Supplementary Note: Sequence edits in a nanobody against a DUF1059 domain-containing protein

The target is a DUF1059 domain-containing protein from Actinomycetota, and the binder is a nanobody. Residues are numbered sequentially along each chain shown.

Target sequence: MSPDGDAPKELEFHYVLDCPCGTTLTGDTEDDIVDVSFAHLREKHPDMADDYERDHILFMARRVVKR

Starting nanobody sequence: EVQLVESGGGLVQPGGSLRLSCAASGRTISDLLMAWFRQAPGQEREFVAGISSSLDTILYADSVRGRFTNSRDNSKNTLYLQMNSLRAEDTAVYYCAAAEPSSLGNPLSTSFYDYWGQGTLVTVSS

Here is the predicted structure of the unmutated complex.
Amino acid sequence: MSPDGDAPKELEFHYVLDCPCGTTLTGDTEDDIVDVSFAHLREKHPDMADDYERDHILFMARRVVKR
Amino acid sequence: EVQLVESGGGLVQPGGSLRLSCAASGRTISDLLMAWFRQAPGQEREFVAGISSSLDTILYADSVRGRFTNSRDNSKNTLYLQMNSLRAEDTAVYYCAAAEPSSLGNPLSTSFYDYWGQGTLVTVSS
Repeated sequence: MSPDGDAPKELEFHYVLDCPCGTTLTGDTEDDIVDVSFAHLREKHPDMADDYERDHILFMARRVVKR
Repeated sequence: EVQLVESGGGLVQPGGSLRLSCAASGRTISDLLMAWFRQAPGQEREFVAGISSSLDTILYADSVRGRFTNSRDNSKNTLYLQMNSLRAEDTAVYYCAAAEPSSLGNPLSTSFYDYWGQGTLVTVSS
């Protein structure tokens, strides 16, 4: 039995993408990391934001075990 | 010491198929972002397809989506590009490229990739 009563032991993942500006971008789902990444690009790197698509973000992002 | 060696290029008729291979040494390809680029005479190298190390996300240029399949066989440390429904505009030297998993960049740019093969020529002609 899980100690907290949640679903059975399945690995939880989140997504990480580091930006050269020093910001670490994270999201709980593929959609989340994409949304967070575009929000960051529009705010901090507006001259680059239109150069990216969803698949570019997912290509570069890492899936890591959540802890 | 990462070395990439492409093979499988050749002459093929329009509508035909070829499978390109990129044999890697010096590194395990599952630790790298891998991609195919191509260069037609007089053109810049252009991105064709990529496969990520960690998500197995496969990225395709719009011009090849649905026709090309990028894959890898980690037991053979080899990246493959299955090219179907070939057209004359696919004629090019095809290059295998690899990059360290790193931060946000431009994966469509040649400058994103640290390691390159010598290229293999694909000619699509009737």

All structures here are computed, and the effect of each edit is inferred from how a structure prediction model rates the interface; nothing has been measured.

1. Swapping in Leu33→Val is predicted to leave the nanobody an equally good binder of the target, so the starting sequence remains the best design so far. Residue 33 lies in CDR1, where Leu33 packs against target Phe59. Val33 keeps that contact in the model, and Pro101 in CDR3 additionally comes to rest on target Arg62. Valine is smaller than leucine but just as apolar, which probably explains why it can stand in for it beside an aromatic ring.

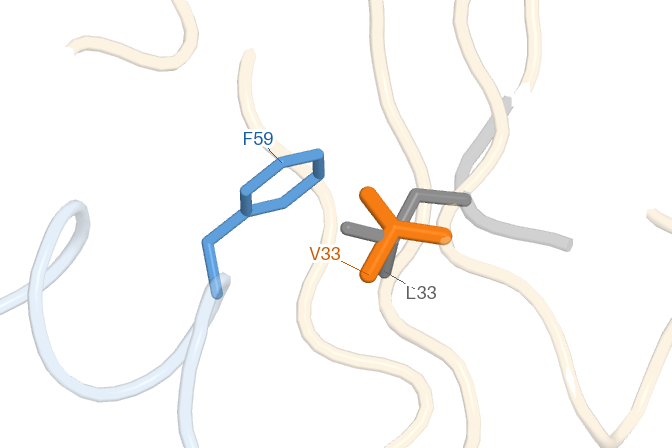
Close-up of Leu33→Val beside target Phe59, with the old side chain in gray, the new one in orange and the target residue in blue. Throughout, dashed lines are the polar contacts of just the one model drawn; a bond that most other predictions lack is treated as absent in the text.

2. If Leu59→Ile/Ser103→Asn is tested, it should come out level with the best design so far, which is kept unchanged. Leu59, in CDR2, packs on target Asp55, His56 and Phe59; Ile59 holds Asp55 and Phe59 but lets go of His56. Ser103, in CDR3, packs on target Asp18 and Pro20, whereas Asn103 makes only marginal contact with Leu17, Asp18 and Met60. Isoleucine is as apolar as leucine, which may be why most of the CDR2 contact survives. The pair was changed together, so small opposing effects cannot be excluded.

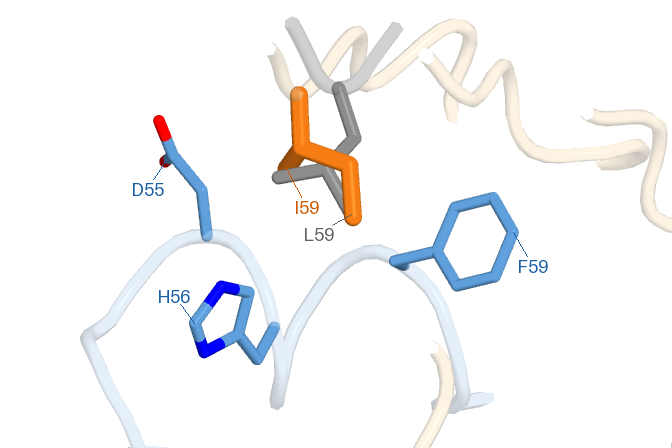
Close-up of Leu59→Ile with target Asp55, His56 and Phe59.

3. The predicted binding call for Leu55→Asn/Gly105→Ser against the target is no change, and neither edit is carried forward. Leu55, in CDR2, packs on target Tyr15, Leu58, Ala61 and Arg63. Asn55 has no lasting contact with the target, and the neighboring Ser54 also loses its side-chain hydrogen bond to the backbone of Arg63. In CDR3, Ser105 keeps the backbone hydrogen bond that Gly105 makes to target Tyr52. A polar asparagine would be expected to suit this largely apolar patch poorly, yet the prediction does not register the loss, and the contacts do not explain why.

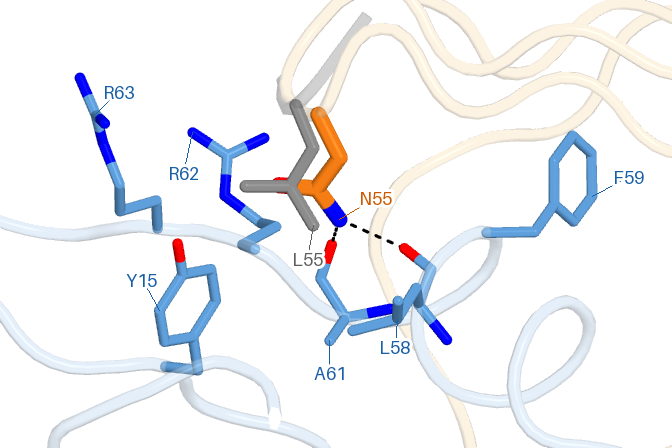
Close-up of Leu55→Asn with target Tyr15, Leu58, Phe59, Ala61, Arg62 and Arg63.

4. Carrying Ser54→Phe, the nanobody is predicted to bind like the best design so far, which stays in place. Ser54, in CDR2, uses its side chain to hydrogen-bond to the backbone of target Arg63. Phe54 cannot make that bond and instead packs on the adjacent Arg62. One plausible reading is that the contact area offered by a large aromatic ring offsets the lost hydrogen bond.

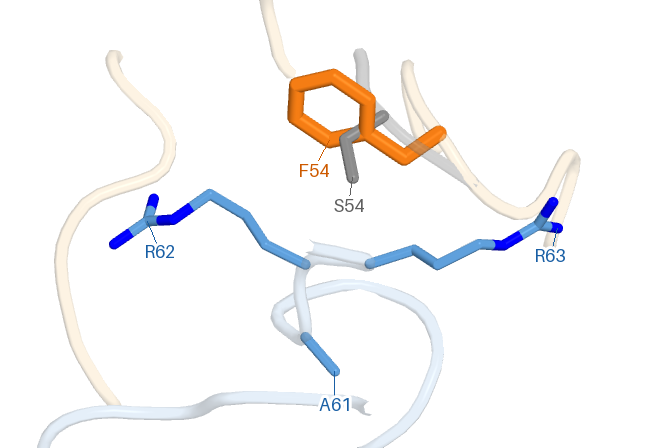
Close-up of Ser54→Phe with target Ala61, Arg62 and Arg63.

5. There is reason to expect that Ser54→Asp/Asn106→Asp makes binding to the target neither stronger nor weaker; the best design so far is retained. Asp54 gives up the hydrogen bond to the backbone of Arg63 and only grazes target Arg62 and Arg63. In CDR3, residue 106 sits at the margin of the interface, and asparagine and aspartate alike make no more than slight contact with target Tyr52. Negative charge near two arginines might be expected to help, but the model shows no salt bridge forming, which fits the flat result.

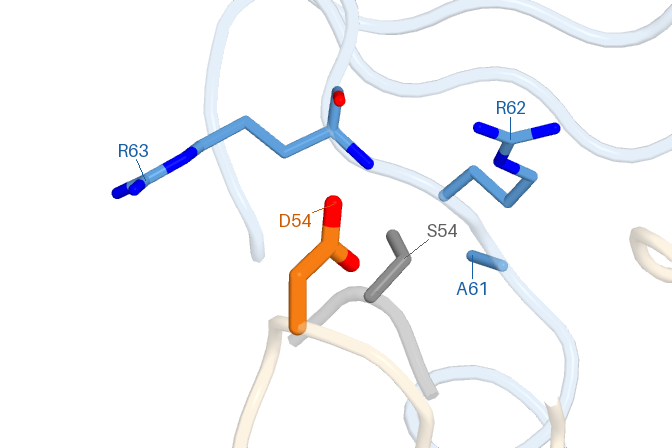
Close-up of Ser54→Asp with target Ala61, Arg62 and Arg63.

6. Swapping in Leu55→Ile/Ser103→Leu is predicted to leave the nanobody an equally good binder of the target, and the best design so far does not change. Ile55 loses the steady contacts that Leu55 makes with Tyr15, Leu58, Ala61 and Arg63. Leu103 gives up Ser103's contact with Pro20 but packs on target Leu17, Cys19 and Leu41, and its backbone bonds to Asp18 and Tyr52. Next to it, Leu104 loses Leu17 and its own backbone bond to Asp18 while picking up Pro20 and His45; Leu33 also reaches Met60. The tip of CDR3 therefore appears to rearrange, with gains and losses that may roughly cancel.

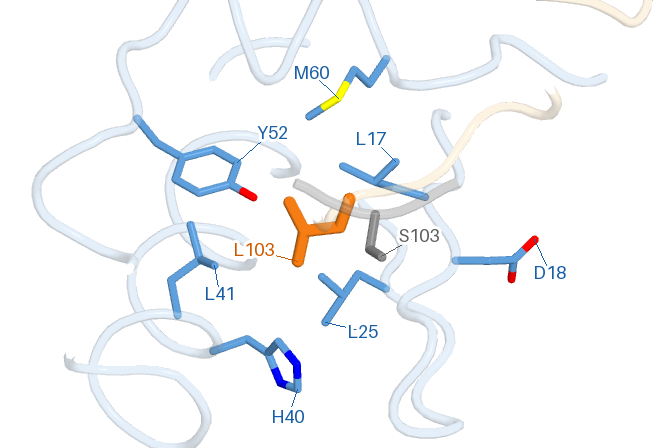
Close-up of Ser103→Leu, the old binder laid onto the new pose, with target Leu17, Asp18, Leu25, His40, Leu41, Tyr52 and Met60.

7. If Gly105→Ser is tested, it should come out level with the best design so far, which is again kept. This is the CDR3 edit of variant 3, now on its own. Gly105 meets the target through a backbone hydrogen bond to Tyr52, and Ser105 makes the same bond. Since the contact belongs to the backbone, a side chain as small as serine's probably has little influence on it.

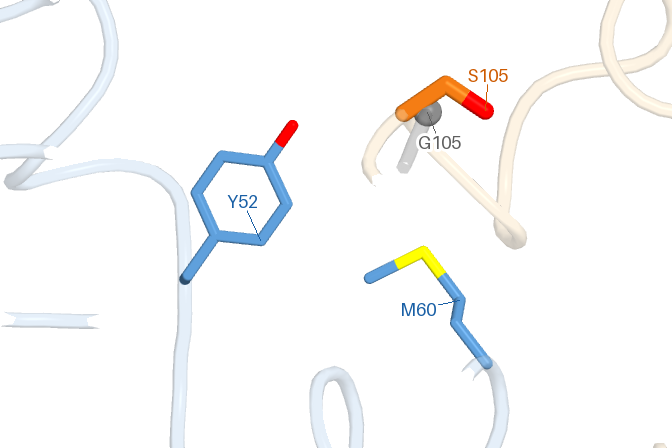
Close-up of Gly105→Ser with target Tyr52 and Met60.

8. The predicted binding call for Ser52→Leu/Leu104→Ile against the target is a loss, so both edits are dropped. In the best design so far, Ser52 in CDR2 packs on target Phe59. Leu104 in CDR3 packs on Leu17, Cys19, Tyr52 and Met60, and its backbone pairs with that of Asp18. The model cannot place this variant on the target with any confidence, so its new contacts cannot be read. Nor can the loss be assigned to one edit, as both positions touch the target beforehand.

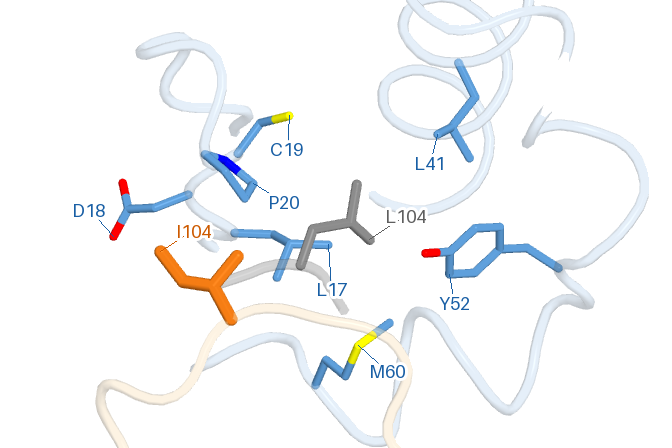
Close-up of Leu104→Ile, the variant laid onto the earlier design's pose, with target Leu17, Asp18, Cys19, Pro20, Leu41, Tyr52 and Met60.

9. Carrying Ser54→Asp/Phe112→Trp, the nanobody is predicted to bind like the best design so far, which is unaltered. Asp54 behaves as in variant 5, losing the hydrogen bond to the backbone of Arg63 and barely meeting Arg62 and Arg63. Phe112, late in CDR3, packs on target Met60; Trp112 keeps Met60 and adds Phe59. The larger aromatic ring likely accounts for the wider reach, but the extra contact brings no predicted advantage in this pairing.

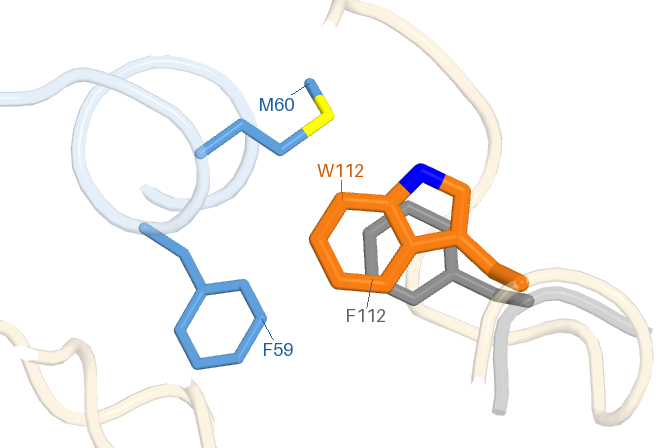
Close-up of Phe112→Trp with target Phe59 and Met60.

10. There is reason to expect that Ser52→Leu/Leu104→Tyr makes binding to the target weaker, and neither edit is kept. The starting contacts are those described in variant 8: Ser52 on Phe59, and Leu104 among Leu17, Cys19, Tyr52 and Met60 with a backbone bond to Asp18. Once more the model finds no placement it trusts, leaving nothing reliable to say about Leu52 or Tyr104. Ser52→Leu is common to both variants, so either it or the change at Leu104 could be responsible.

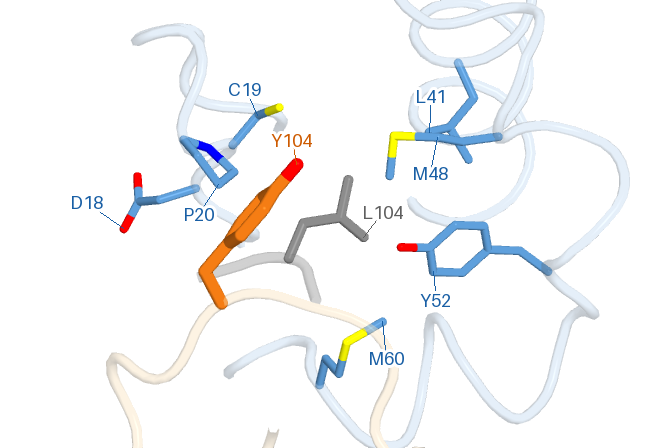
Close-up of Leu104→Tyr, the variant laid onto the earlier design's pose, with target Asp18, Cys19, Pro20, Leu41, Met48, Tyr52 and Met60.

11. Swapping in Leu33→Ile/Ser103→Val is predicted to leave the nanobody a stronger binder of the target, and this pair becomes the best design so far. Ile33 packs on Phe59 just as Leu33 did. Val103 keeps Pro20 but loses Asp18, while the backbone of neighboring Ser102 gains a hydrogen bond with that of Asp18. Apolar valine may suit Pro20 better than polar serine does, though the new backbone bond could matter as much, and the two edits are not separated.

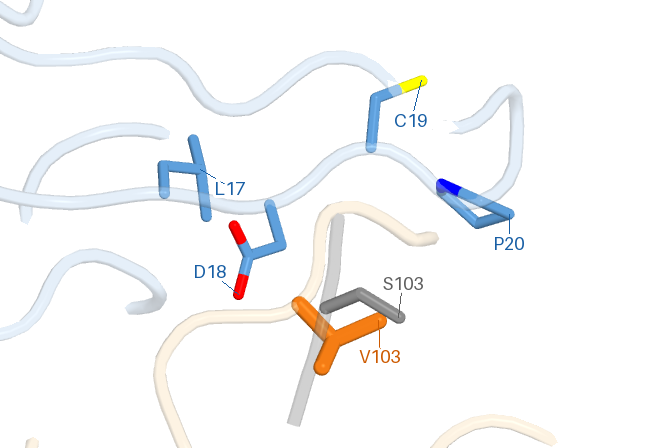
Close-up of Ser103→Val with target Leu17, Asp18, Cys19 and Pro20.

12. If Ile33→Tyr/Ile51→Trp is tested, it should come out behind the best design so far, which keeps both isoleucines. Tyr33 packs on Phe59 and Met60, and its side chain hydrogen-bonds to the backbone of Met60. Residue 51, in CDR2, only brushes Phe59 as either isoleucine or tryptophan. Ser52, Thr57 and Val103 also gain contacts, but Ser102 loses its backbone bond with Asp18. Two much bulkier side chains may disturb the fit of the loops, so that added contacts do not amount to a better predicted interface.

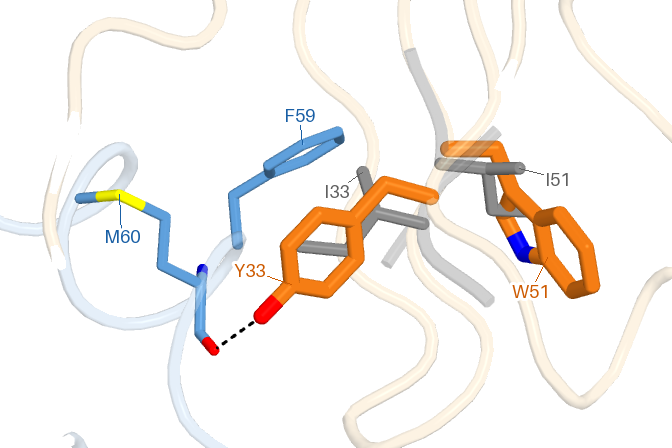
Close-up of Ile33→Tyr/Ile51→Trp with target Phe59 and Met60.

13. The predicted binding call for Phe112→Tyr/Tyr113→Phe against the target is a gain, and both edits are carried forward in the new best design so far. The two CDR3 neighbors in effect exchange side chains. Tyr112 still packs on Met60, while Phe113 packs firmly on Phe59, which Tyr113 had scarcely met. Val103 loses Pro20. The less polar ring of phenylalanine probably sits more comfortably against Phe59, but the pair was changed together and the share of each edit is unknown.

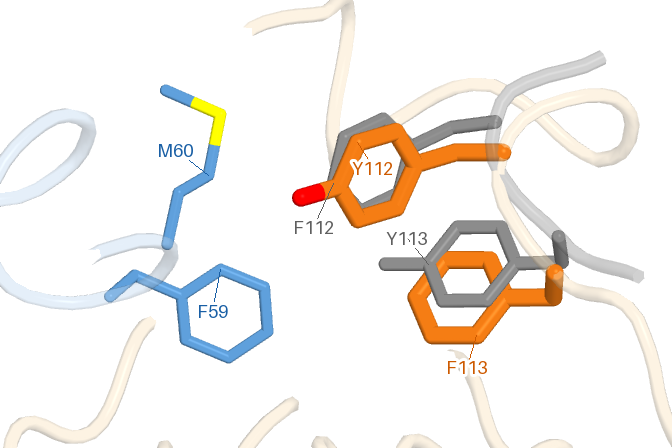
Close-up of Phe112→Tyr/Tyr113→Phe with target Phe59 and Met60.

14. Carrying Gly50→Asp/Thr57→Lys, the nanobody is predicted to bind far worse than the best design so far, and both edits are discarded. Thr57, in CDR2, packs on Asp55, Leu58 and Phe59. Lys57 leaves Asp55, keeps the other two and forms a salt bridge with target Glu30. Asp50 now packs on Phe59, which Gly50 hardly touched. Elsewhere, Leu59 loses His56, and Ser102 loses its backbone bonds with Asp18 and Met60. The salt bridge evidently does not compensate, perhaps because Asp50 sets a charge against an aromatic ring.

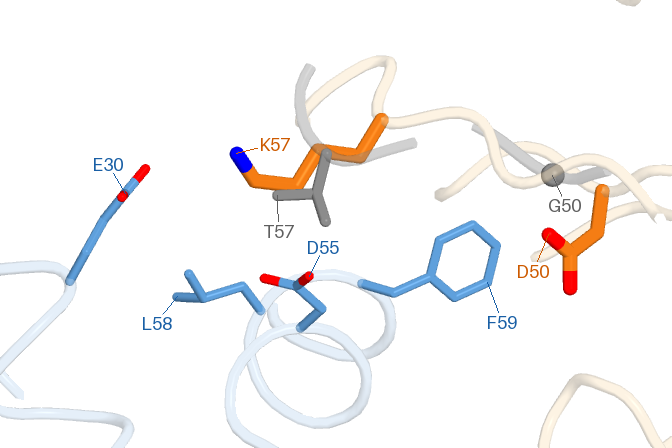
Close-up of Gly50→Asp/Thr57→Lys with target Glu30, Asp55, Leu58 and Phe59.

15. There is reason to expect that Ser102→Gly makes binding to the target much stronger, and this single edit gives a new best design so far. Ser102, in CDR3, pairs through its backbone with Asp18 and Met60, and also packs on Arg62. Gly102 keeps both backbone bonds and loses only the contact with Arg62. Having no side chain, glycine may let the loop settle more easily against the target backbone. That is an inference; the contacts alone do not account for so large a gain.

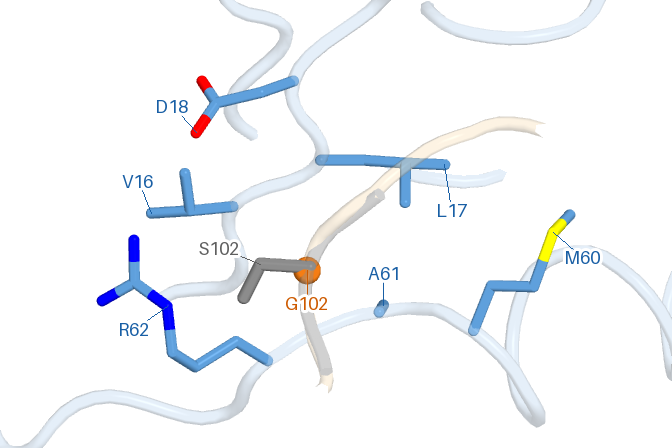
Close-up of Ser102→Gly with target Val16, Leu17, Asp18, Met60, Ala61 and Arg62.

16. Swapping in Ser54→Val/Gly105→Tyr is predicted to leave the nanobody a weaker binder of the target, and the best design so far stands. Val54 packs on Arg63, as Ser54 does in this design. Tyr105 keeps the backbone hydrogen bond to Tyr52, but the adjacent Leu104 loses Tyr52 and Met60 and turns up on Leu41. The bulk of tyrosine at a glycine position may be what shifts Leu104, although Ser54→Val came with it.

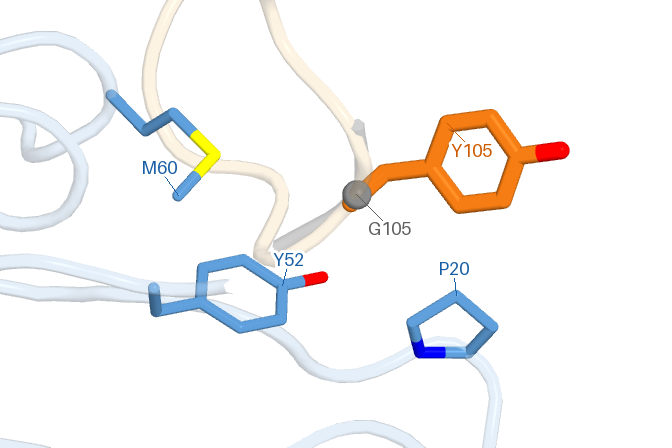
Close-up of Gly105→Tyr with target Pro20, Tyr52 and Met60.

17. If Thr57→Trp/Gly105→Met is tested, it should come out far behind the best design so far, which is left as it was. Trp57 holds Asp55 and Leu58 but loses Phe59. Met105 packs on Pro20 and no longer makes the backbone hydrogen bond to Tyr52, while Leu104 gives up Met60 for Leu41. Large side chains at two positions occupied by small ones probably cost more fit than they return in contact, but the damage cannot be divided between them.

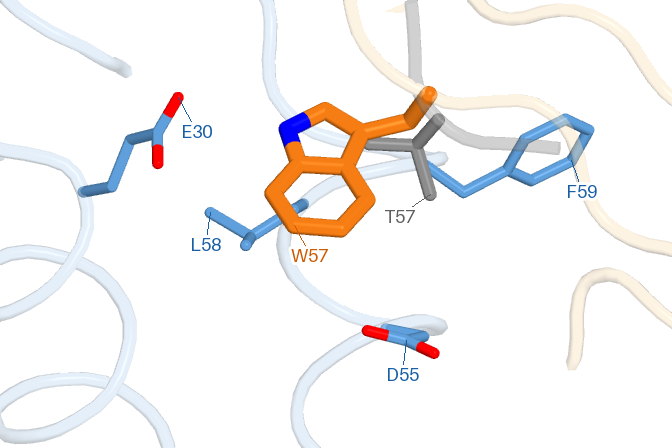
Close-up of Thr57→Trp with target Glu30, Asp55, Leu58 and Phe59.

18. The predicted binding call for Ile51→Val/Asn106→Lys against the target is no change, and neither edit is adopted. Val51 grazes Phe59 much as Ile51 does, and Lys106 meets Tyr52 as lightly as Asn106. Both residues lie at the fringe of the contact, so modest changes there probably have little to act on, even when one introduces a positive charge.

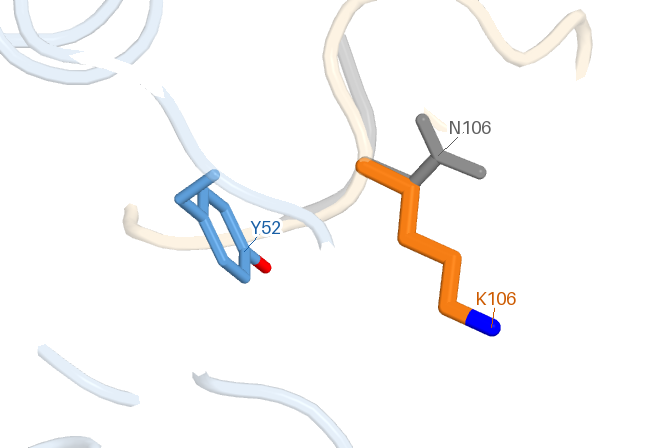
Close-up of Asn106→Lys with target Tyr52.

The overall best is the design reached with Ser102→Gly, which combines Leu33→Ile, Ser102→Gly, Ser103→Val, Phe112→Tyr and Tyr113→Phe. It is predicted to bind far better than the starting nanobody, through an interface the model places with confidence.

Final nanobody sequence: EVQLVESGGGLVQPGGSLRLSCAASGRTISDLIMAWFRQAPGQEREFVAGISSSLDTILYADSVRGRFTNSRDNSKNTLYLQMNSLRAEDTAVYYCAAAEPGVLGNPLSTSYFDYWGQGTLVTVSS

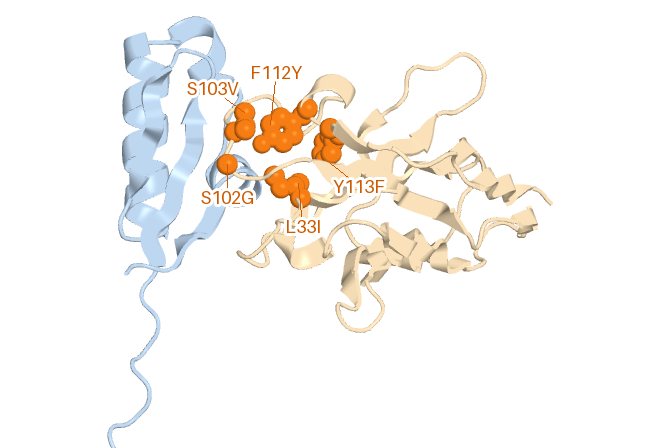
The whole final complex, with the target in pale blue, the binder in pale orange and the side chains that differ from the start as orange spheres.

What the predictions favor for this target is an apolar binder surface around Phe59 and Met60, joined to a CDR3 that pairs with the target through its backbone. At position 33, a medium-sized aliphatic residue suits Phe59; tyrosine appears only in a losing pair. Phenylalanine at 113 and tyrosine at 112 arrive together in a gain, so they are best kept together. Leu104 fills a pocket lined by Leu17, Cys19, Tyr52 and Met60. Its replacements are predicted to lose, but always alongside Ser52→Leu, so keeping both original residues is the cautious choice.

Small residues matter where the loops run close to the target. Glycine at 102 has the clearest support, since that edit was made alone. At 105, serine is tolerated, while tyrosine and methionine occur only in losing pairs. At 57, threonine is safer than lysine or tryptophan, again with the doubt that each came with a partner. Valine at 103 belongs to a winning pair, while asparagine and leucine there come out level in other pairs.

Positions 54, 55 and 106 look forgiving: several replacements leave the prediction unchanged, even where contacts vanish, although Ser54→Val does sit in a losing pair. The main things to avoid are bulk at 57 and 105 and charge pressed against Phe59. A new salt bridge or a longer list of contacts is not, by itself, a sign of a better predicted binder.